Editing a minibinder against bacterial ribosome-binding factor A

The target was bacterial ribosome-binding factor A: MSFDRNKRISEEIKKIVSELIQKEIKDPRIPPFTSVTEVTTTKDHRYCNIYISFLDDGVDAEEALKGLNNAKGYIRREIGAQIKLHYTPEPVFKVDASMKNAMHLEKVIRELDIKQDSDEAKDEENDDEK

The starting binder was: DIIEEIIDALEYLEKHLSDILDMIRFYKKEAEKSKSKEEKEEVEKRLKEAMKIFRRKKRRFIRLKRRLIKIIIRSSNQ

Predicted structure:
């Protein structure tokens, strides 16, 4: 049994793109603390979805994506050259769904605080309203 | 469910902490390679920024972990 060839290619793409963003790409729209969290390649090998997370707070994700898309051709060329692919998947940059993590964490903490206050105030689960 | 949301957030923060630590190591090596005072100062500025991000995310991780433990203890008492 062999590994999924698609998954192997995606792992190599992840390594290549991570290094390019950190060391080579100088577009000022791309924040210095940008992480590639996941790469998935379509089964037909036409596209690779490259998921991006920003480690610092207050990043303008739309401007960062513009910078990444501006470098798309260079990134695709480097992927093809380093993996030696006959057909190189086209990069599609997406913000990691947990990029809203700062707002998500604040929501989780706020909901936790509200539940604690409610539980301490009532001690019982049976409200007459329900 | 709130416990699952906290666990997901802890895993996400843990991944970020690992990534920012890798960037801290990178900038430390770049500071050693810097040939000019200006290049070294710029790299050290990046290193300080990375350390601030790491400390902030670690604090958030510890706070969420403490909250999770409180919820688990409260649930086991009921």
């Amino acid at each position: 049994m062999s590994f999924d060839r698609n998954k192997r290619i995606s792992e190599e793409i992840k390594k290549i793109v991570s290094e390019l963003i950190q060391k080579e790409i100088k577009d000022p729209r791309i924040p210095p603390f940008t992480s590639v969290t996941e790469v998935t390649t379509t089964k037909d090998h036409r596209y690779c979805n490259i998921y991006i997370s920003f480690l610092d707070d207050g990043v303008d994700a739309e401007e960062a994506l513009k910078g990444l898309n501006n470098a798309k051709g260079y990134i695709r060329r480097e992927i093809g050259a380093q993996i030696k692919l006959h057909y190189t998947p086209e990069p599609v940059f997406k913000v990691d769904a947990s990029m809203k993590n700062a707002m998500h964490l604040e929501k989780v903490i706020r909901e936790l605080d509200i539940k604690q206050d409610s539980d301490e105030a009532k001690d019982e689960e049976n409200d007459d309203e329900k | 469910d709130i416990i699952e949301e906290i666990i997901d957030a802890l895993e996400y923060l843990e991944k970020h902490l690992s990534d920012i630590l890798d960037m801290i190591r990178f900038y430390k090596k770049e500071a050693e390679k810097s040939k000019s005072k200006e290049e070294k100062e710029e790299v050290e500025k990046r290193l300080k920024e990375a350390m601030k991000i790491f400390r902030r995310k670690k604090r958030r991780f510890i706070r969420l972990k403490r909250r999770l433990i409180k919820i688990i203890i409260r649930s086991s008492n009921q």

Every structure and binding outcome here was computed rather than measured.

The first step made the binder edits Y12F, I20L and E41K. Tyr12 touched target Ser98 and Asn101, hydrogen bonding to the Ser98 backbone; Ile20 touched target Phe33 and Leu55; Glu41 had no steady partner. The set appeared inconsequential for predicted binding, so the start remained the working design. Phe12 met target Ser98 and Ala102, and Leu20 kept only Leu55, suggesting that the tyrosine's hydrogen bond was dispensable.

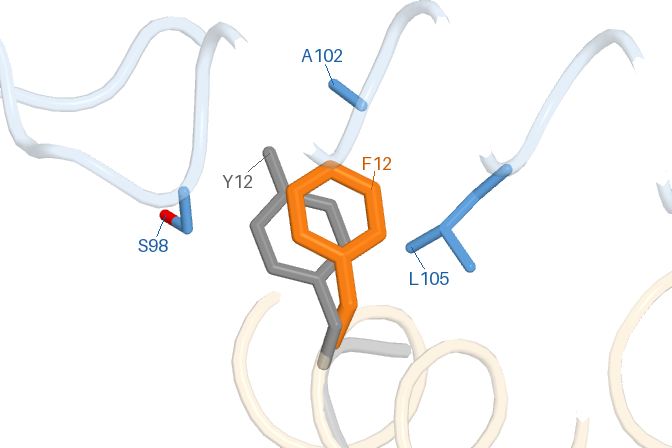
Y12F near target Ser98, Ala102 and Leu105, with the old binder overlaid on the new pose (old side chain gray, new orange, target blue). In every panel, a dashed line is a polar contact in that particular model; the discussion ignores those that don't recur across predictions.

Next came I20T, Y27N and R56Y. Ile20 lay against target Phe33 and Leu55, Tyr27 grazed target Pro32 and Phe33, and Arg56 formed salt bridges with target Asp56 and Asp57. Predicted binding deteriorated sharply. No reliable pose emerged, though a small polar threonine may have covered that hydrophobic patch poorly.

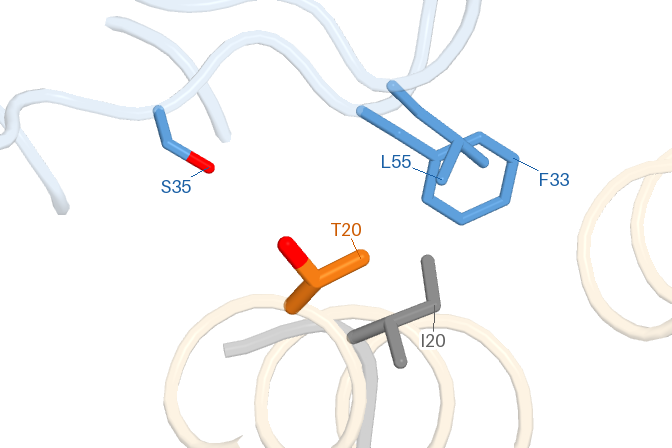
I20T near target Phe33, Ser35 and Leu55.

Step three paired M23Y with K57G. Met23 touched target Phe33 and Leu55, while Lys57 touched that leucine and hydrogen bonded to its backbone. The pair produced much looser predicted binding, and the binder could not be placed with confidence. Glycine may have weakened the second helix, or the tyrosine hydroxyl may have been buried without a partner.

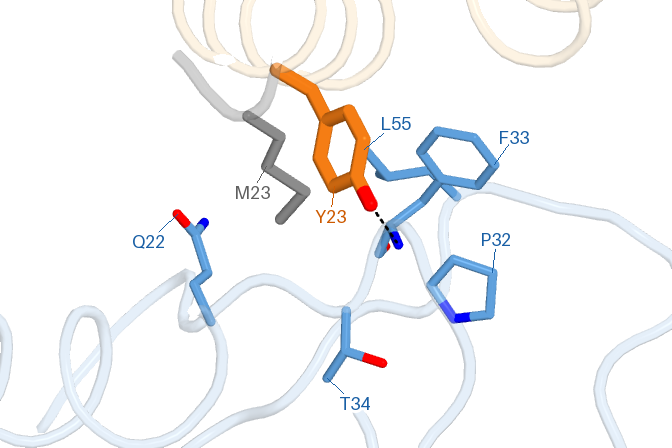
M23Y near target Gln22, Phe33 and Leu55.

Y12W and R56Q replaced the tyrosine beside target Ser98 and Asn101 and the arginine paired with target Asp56 and Asp57. They appeared neutral for predicted binding and were not kept. Trp12 reached target Ser98, Ala102 and Leu105, while Gln56 held no steady contact. Either the salt bridges mattered little or the larger ring made up for them.

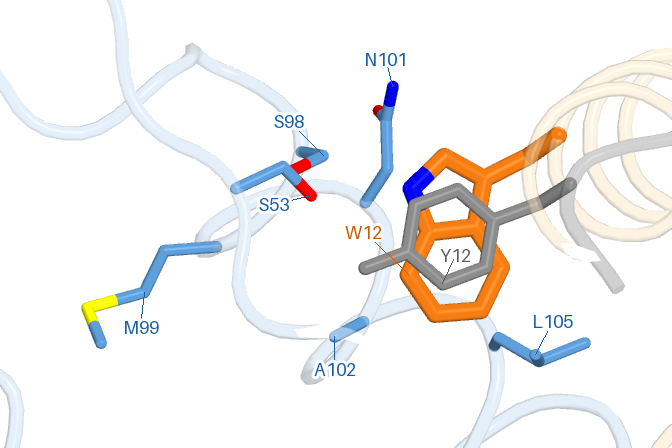
Y12W near target Ser98, Ala102 and Leu105.

Step five combined Y12F, H16A and Y27F. His16 hydrogen bonded to target Ser53 and touched Leu55; the binder's Tyr12 sat by target Ser98 and Asn101, and its Tyr27 by Pro32 and Phe33. Modelled binding fell steeply, leaving no dependable pose. Since Y12F had been tolerated earlier, suspicion fell on the other edits, particularly the packing lost with alanine.

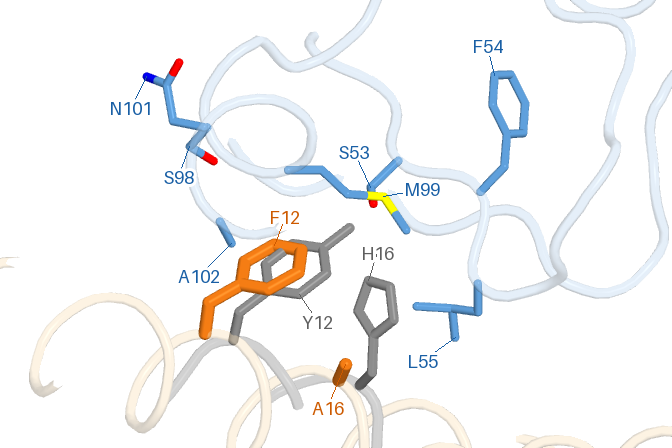
Y12F and H16A near target Ser53, Leu55 and Ser98.

H16M, I53K and R74T followed. His16 contacted target Ser53 and Leu55, Ile53 rested on target Phe33 and Asp56, and Arg74 skimmed target Gln116, Asp119 and Glu120. The edits gave far looser predicted binding. The pose was uncertain, but placing lysine's charge against the target's phenyl ring was a plausible cost.

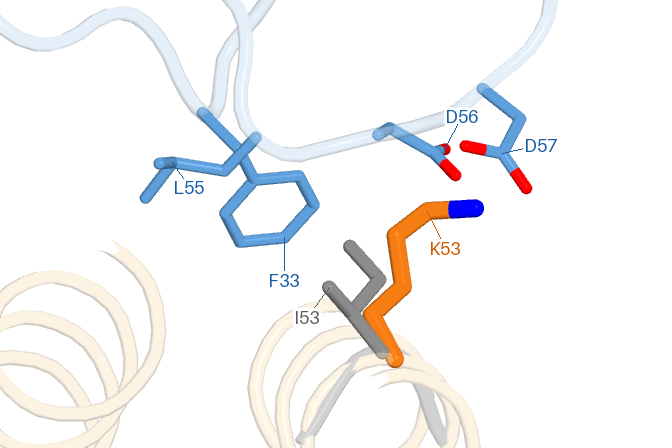
I53K overlaid on the earlier pose, near target Phe33, Leu55, Asp56 and Asp57.

Step seven tried A50W and R74H. Ala50 sat against target Phe33, and Arg74 only brushed the region around target Gln116. The pair appeared highly detrimental to predicted binding. There was no trustworthy structure to inspect, but tryptophan probably needed more room than a methyl group's niche offered.

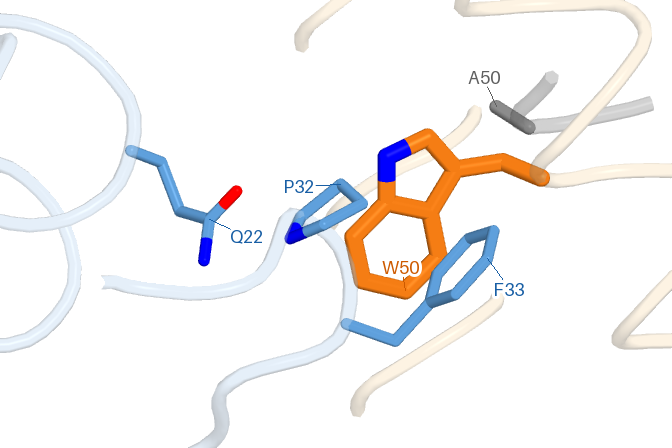
A50W near target Gln22, Pro32 and Phe33.

Then came I6V, L13P and K15G, at positions that touched target Leu112, Leu105 and, faintly, Thr37, respectively. Relative to the working design, predicted binding deteriorated, and the pose was unresolved. Proline and glycine so close together likely disrupted the first helix.

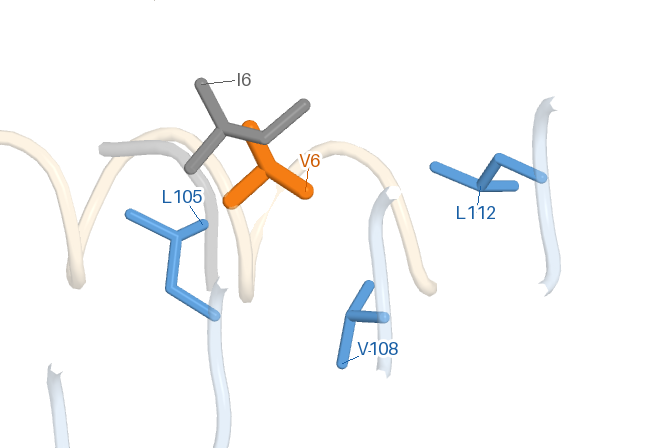
I6V near target Leu105, Val108 and Leu112.

Step nine made E5P and R56F. Glu5 touched target Val108 near the like-charged Glu111, and Arg56 paired with target Asp56 and Asp57. The result was looser predicted binding. In a shifted pose, Pro5 met target Leu105, binder Ala9 and Leu13 lost it, and Phe56 hardly reached target Asp57. Helix distortion and the missing salt bridges could both have contributed.

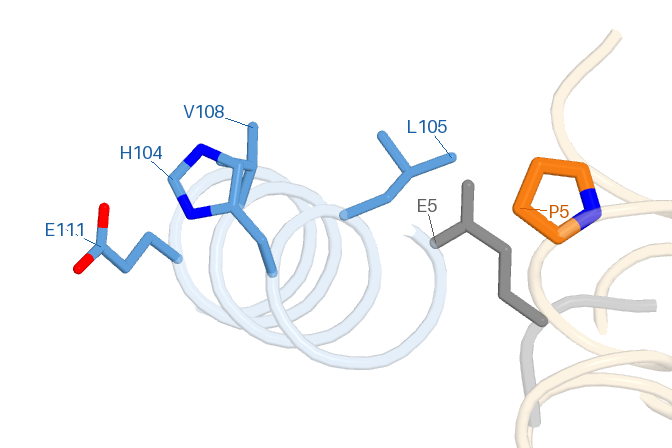
E5P near target Leu105, Val108 and Glu111.

D19G, R60N and R67H changed charged residues. Asp19 hydrogen bonded to target Ser35 and touched Leu55, Arg60 paired with target Asp57, and Arg67 engaged target Leu112, Asp113 and Gln116. The edits appeared detrimental to modelled binding. Gly19 scarcely met the target, Asn60 touched target Ile109, and His67 kept only Leu112. Losing several polar contacts together may have been responsible.

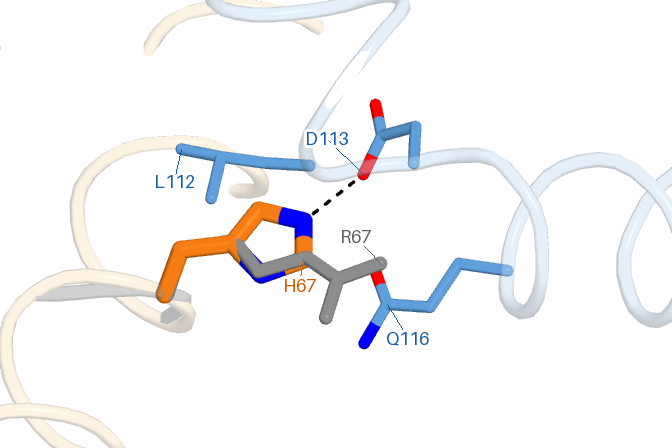
R67H near target Leu112, Asp113 and Gln116, with the old binder overlaid on the new pose.

Step eleven combined R46V, L64Y and R67N. Arg46 touched target Pro32, Leu64 lay on target Leu105 and Ile109, and Arg67 reached target Leu112, Asp113 and Gln116. Predicted binding declined. Val46 met target Phe33, while Tyr64 and Asn67 hydrogen bonded to target Glu106 and Asp113, respectively. However, the binder moved and its first helix lost contacts with target Leu105, Val108 and Leu112, which perhaps outweighed the new bonds.

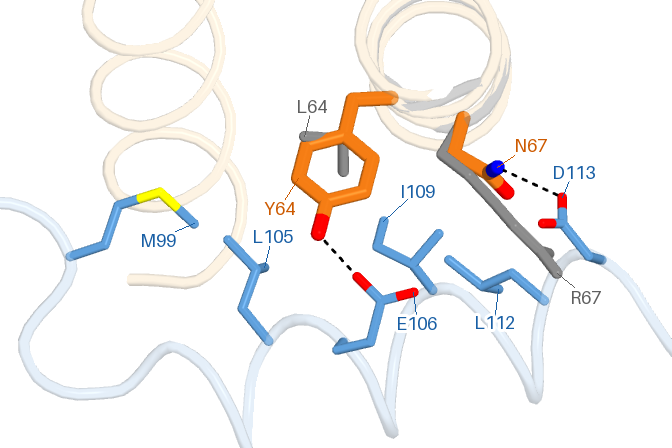
R67N and L64Y near target Glu106, Ile109 and Asp113, with the old binder overlaid on the new pose.

L13E and K15L replaced a leucine resting on target Leu105 and a lysine grazing target Thr37. They produced roughly equivalent predicted binding and were not kept. Glu13 had no steady partner, while Leu15 settled against Thr37. The pose shifted, gaining target Met99 and shedding contacts with Val108 and Leu112, apparently an even trade.

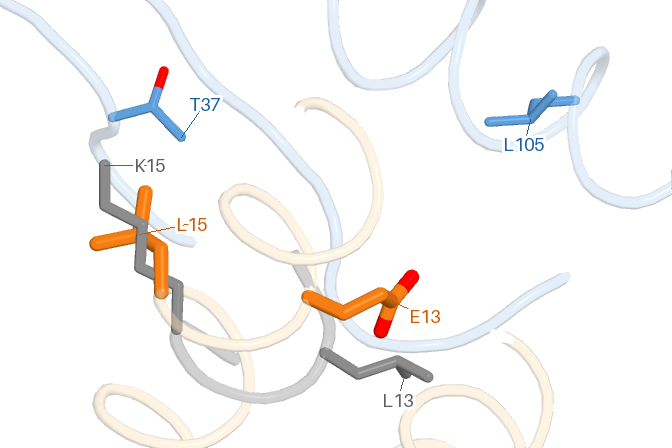
K15L and L13E near target Thr37 and Leu105.

Step thirteen made F26Y, R46N and R56A. Phe26 lay on target Gln22 and Lys23, Arg46 on target Pro32, and Arg56 paired with target Asp56 and Asp57. The set appeared harmful to predicted binding. Tyr26 kept the same partners, but Asn46 only grazed target Phe33 and Ala56 held nothing, pointing toward the arginine edits as the likelier cause.

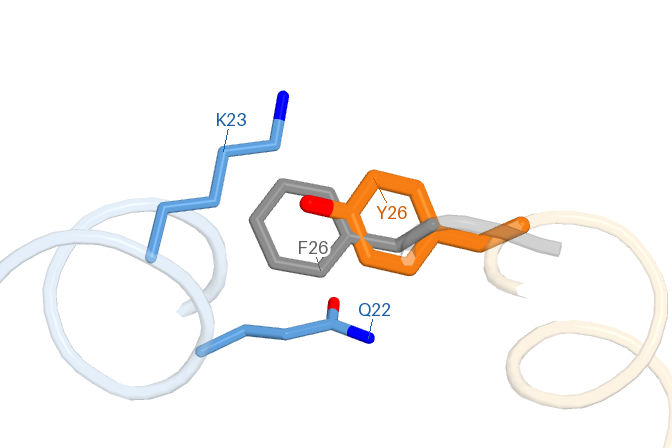
F26Y near target Gln22 and Lys23.

Next were M23F and E49R. Met23 touched target Phe33 and Leu55, and Glu49 also touched Phe33. Predicted binding improved, and this became the working design. Phe23 added target Gln22, while Arg49 kept Phe33 and formed a salt bridge with target Asp56, although some contacts near the binder's N terminus disappeared. A nonpolar ring probably suited the hydrophobic patch, and a positive charge the acidic loop, but neither edit was tested alone.

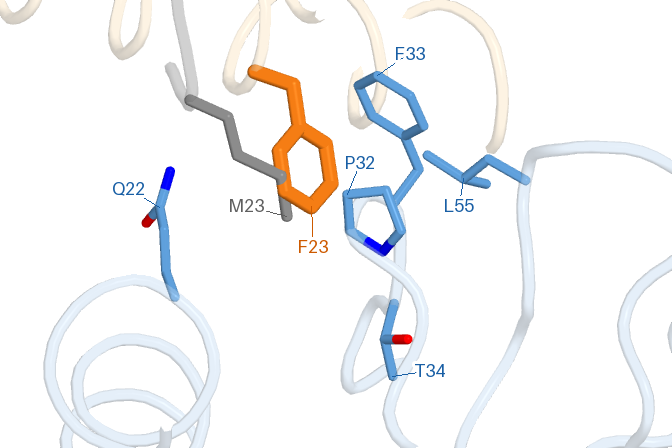
M23F near target Gln22, Phe33 and Leu55.

Step fifteen added H16V, F26Y and R63F. His16 hydrogen bonded to target Ser53 and touched Leu55, Phe26 lay on target Gln22 and Lys23, and Arg63 formed a salt bridge with target Glu124. The edits produced tighter predicted binding and were carried forward. The pose shifted: Val16 kept Leu55 without the hydrogen bond, Tyr26 kept its partners, and Phe63 lay across target Glu106, Ile109 and Arg110. Aromatic packing on that helix may have more than repaid the lost polar contacts.

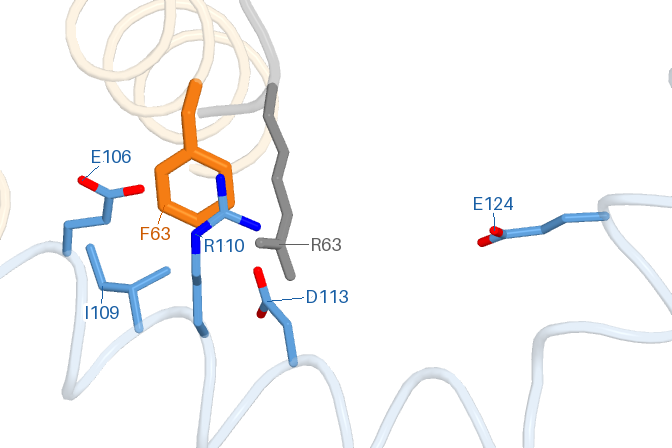
R63F near target Glu106, Ile109, Arg110 and Glu124.

Y12F, I53L and S75A came next. Tyr12 now hydrogen bonded to target Ser53 and touched Asp96, Ser98 and Met99; Ile53 touched target Phe33, Leu55 and Asp56; Ser75 had no steady partner. The set appeared beneficial to predicted binding and joined the working design. Phe12 exchanged Ser53 for target Thr37, Leu53 kept the same neighbors, and binder Val16 and Lys57 gained target Met99. Ala75 stayed out of contact. Better nonpolar packing may have helped, as may the helical preference of leucine and alanine.

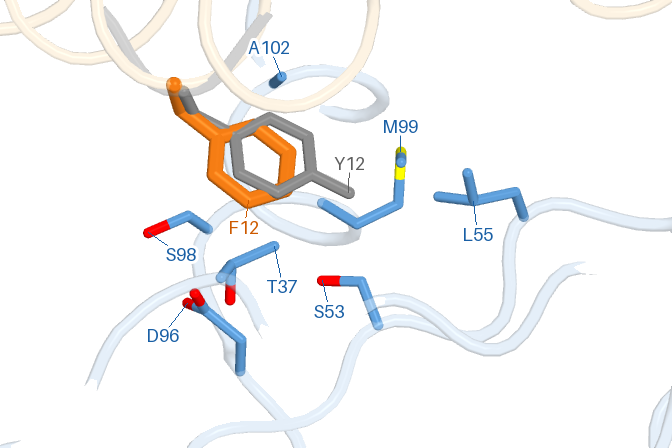
Y12F near target Thr37, Ser53, Asp96, Ser98 and Met99.

Step seventeen paired K57N with R67A. By then Lys57 touched target Met99, while Arg67 touched target Ile109 and formed a salt bridge with Asp113. Predicted binding improved, and both edits were kept. Asn57 merely brushed Met99, and Ala67 retained only Ile109, so the contacts did not explain the gain.

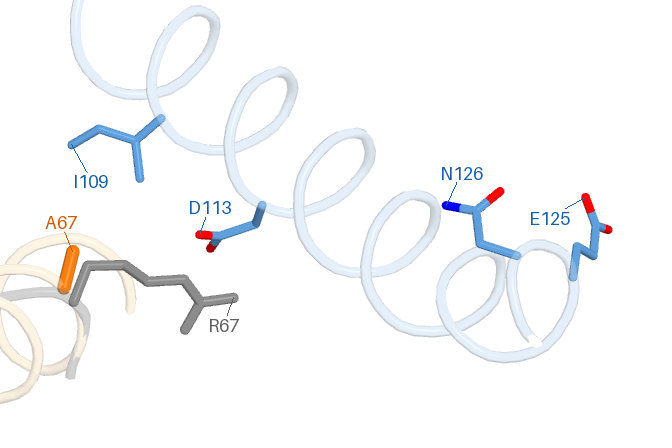
R67A near target Ile109 and Asp113.

That design was the best overall, with predicted binding far better than the start and a confidently modelled interface. It carried Y12F, H16V, M23F, F26Y, E49R, I53L, K57N, R63F, R67A and S75A: DIIEEIIDALEFLEKVLSDILDFIRYYKKEAEKSKSKEEKEEVEKRLKRAMKLFRRNKRRFIFLKRALIKIIIRASNQ

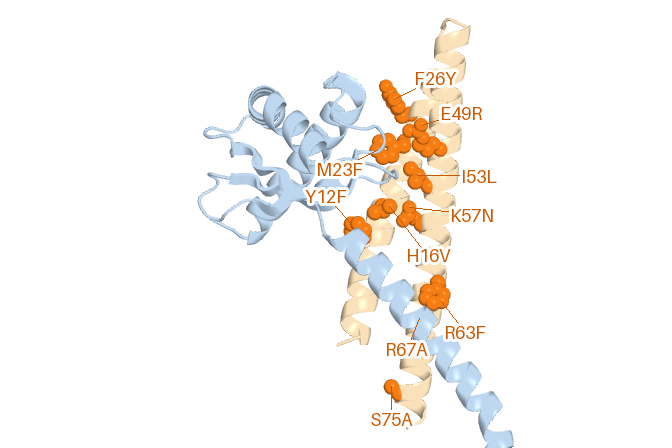
The final complex, with the target pale blue, the binder pale orange and the changed side chains as orange spheres.

Overall, the predictions favored nonpolar cover for target Phe33 and Leu55, supplied by binder Val16, Ile20, Phe23, Leu53 and a small Ala50. They favored aromatic rings at binder position 12, near target Ser98 and Met99, at 26, against target Gln22 and Lys23, and at 63, which joined binder Ile6 and Leu64 on the target helix bearing Leu105 and Ile109. Around this core, the preferred design paired Arg49, Arg56 and Arg60 with target Asp56, Asp57 and Glu106, respectively, and hydrogen bonded Asp19 to target Ser35. Binder positions 57 and 67 did not need long basic side chains in the final pose.

The predictions disfavored sets that put proline or glycine into the binder's helices, bulk at 50, or more polar groups at 20, 23 or 53 beside the hydrophobic patch. Because every step combined edits, each of these single-position preferences remained an inference.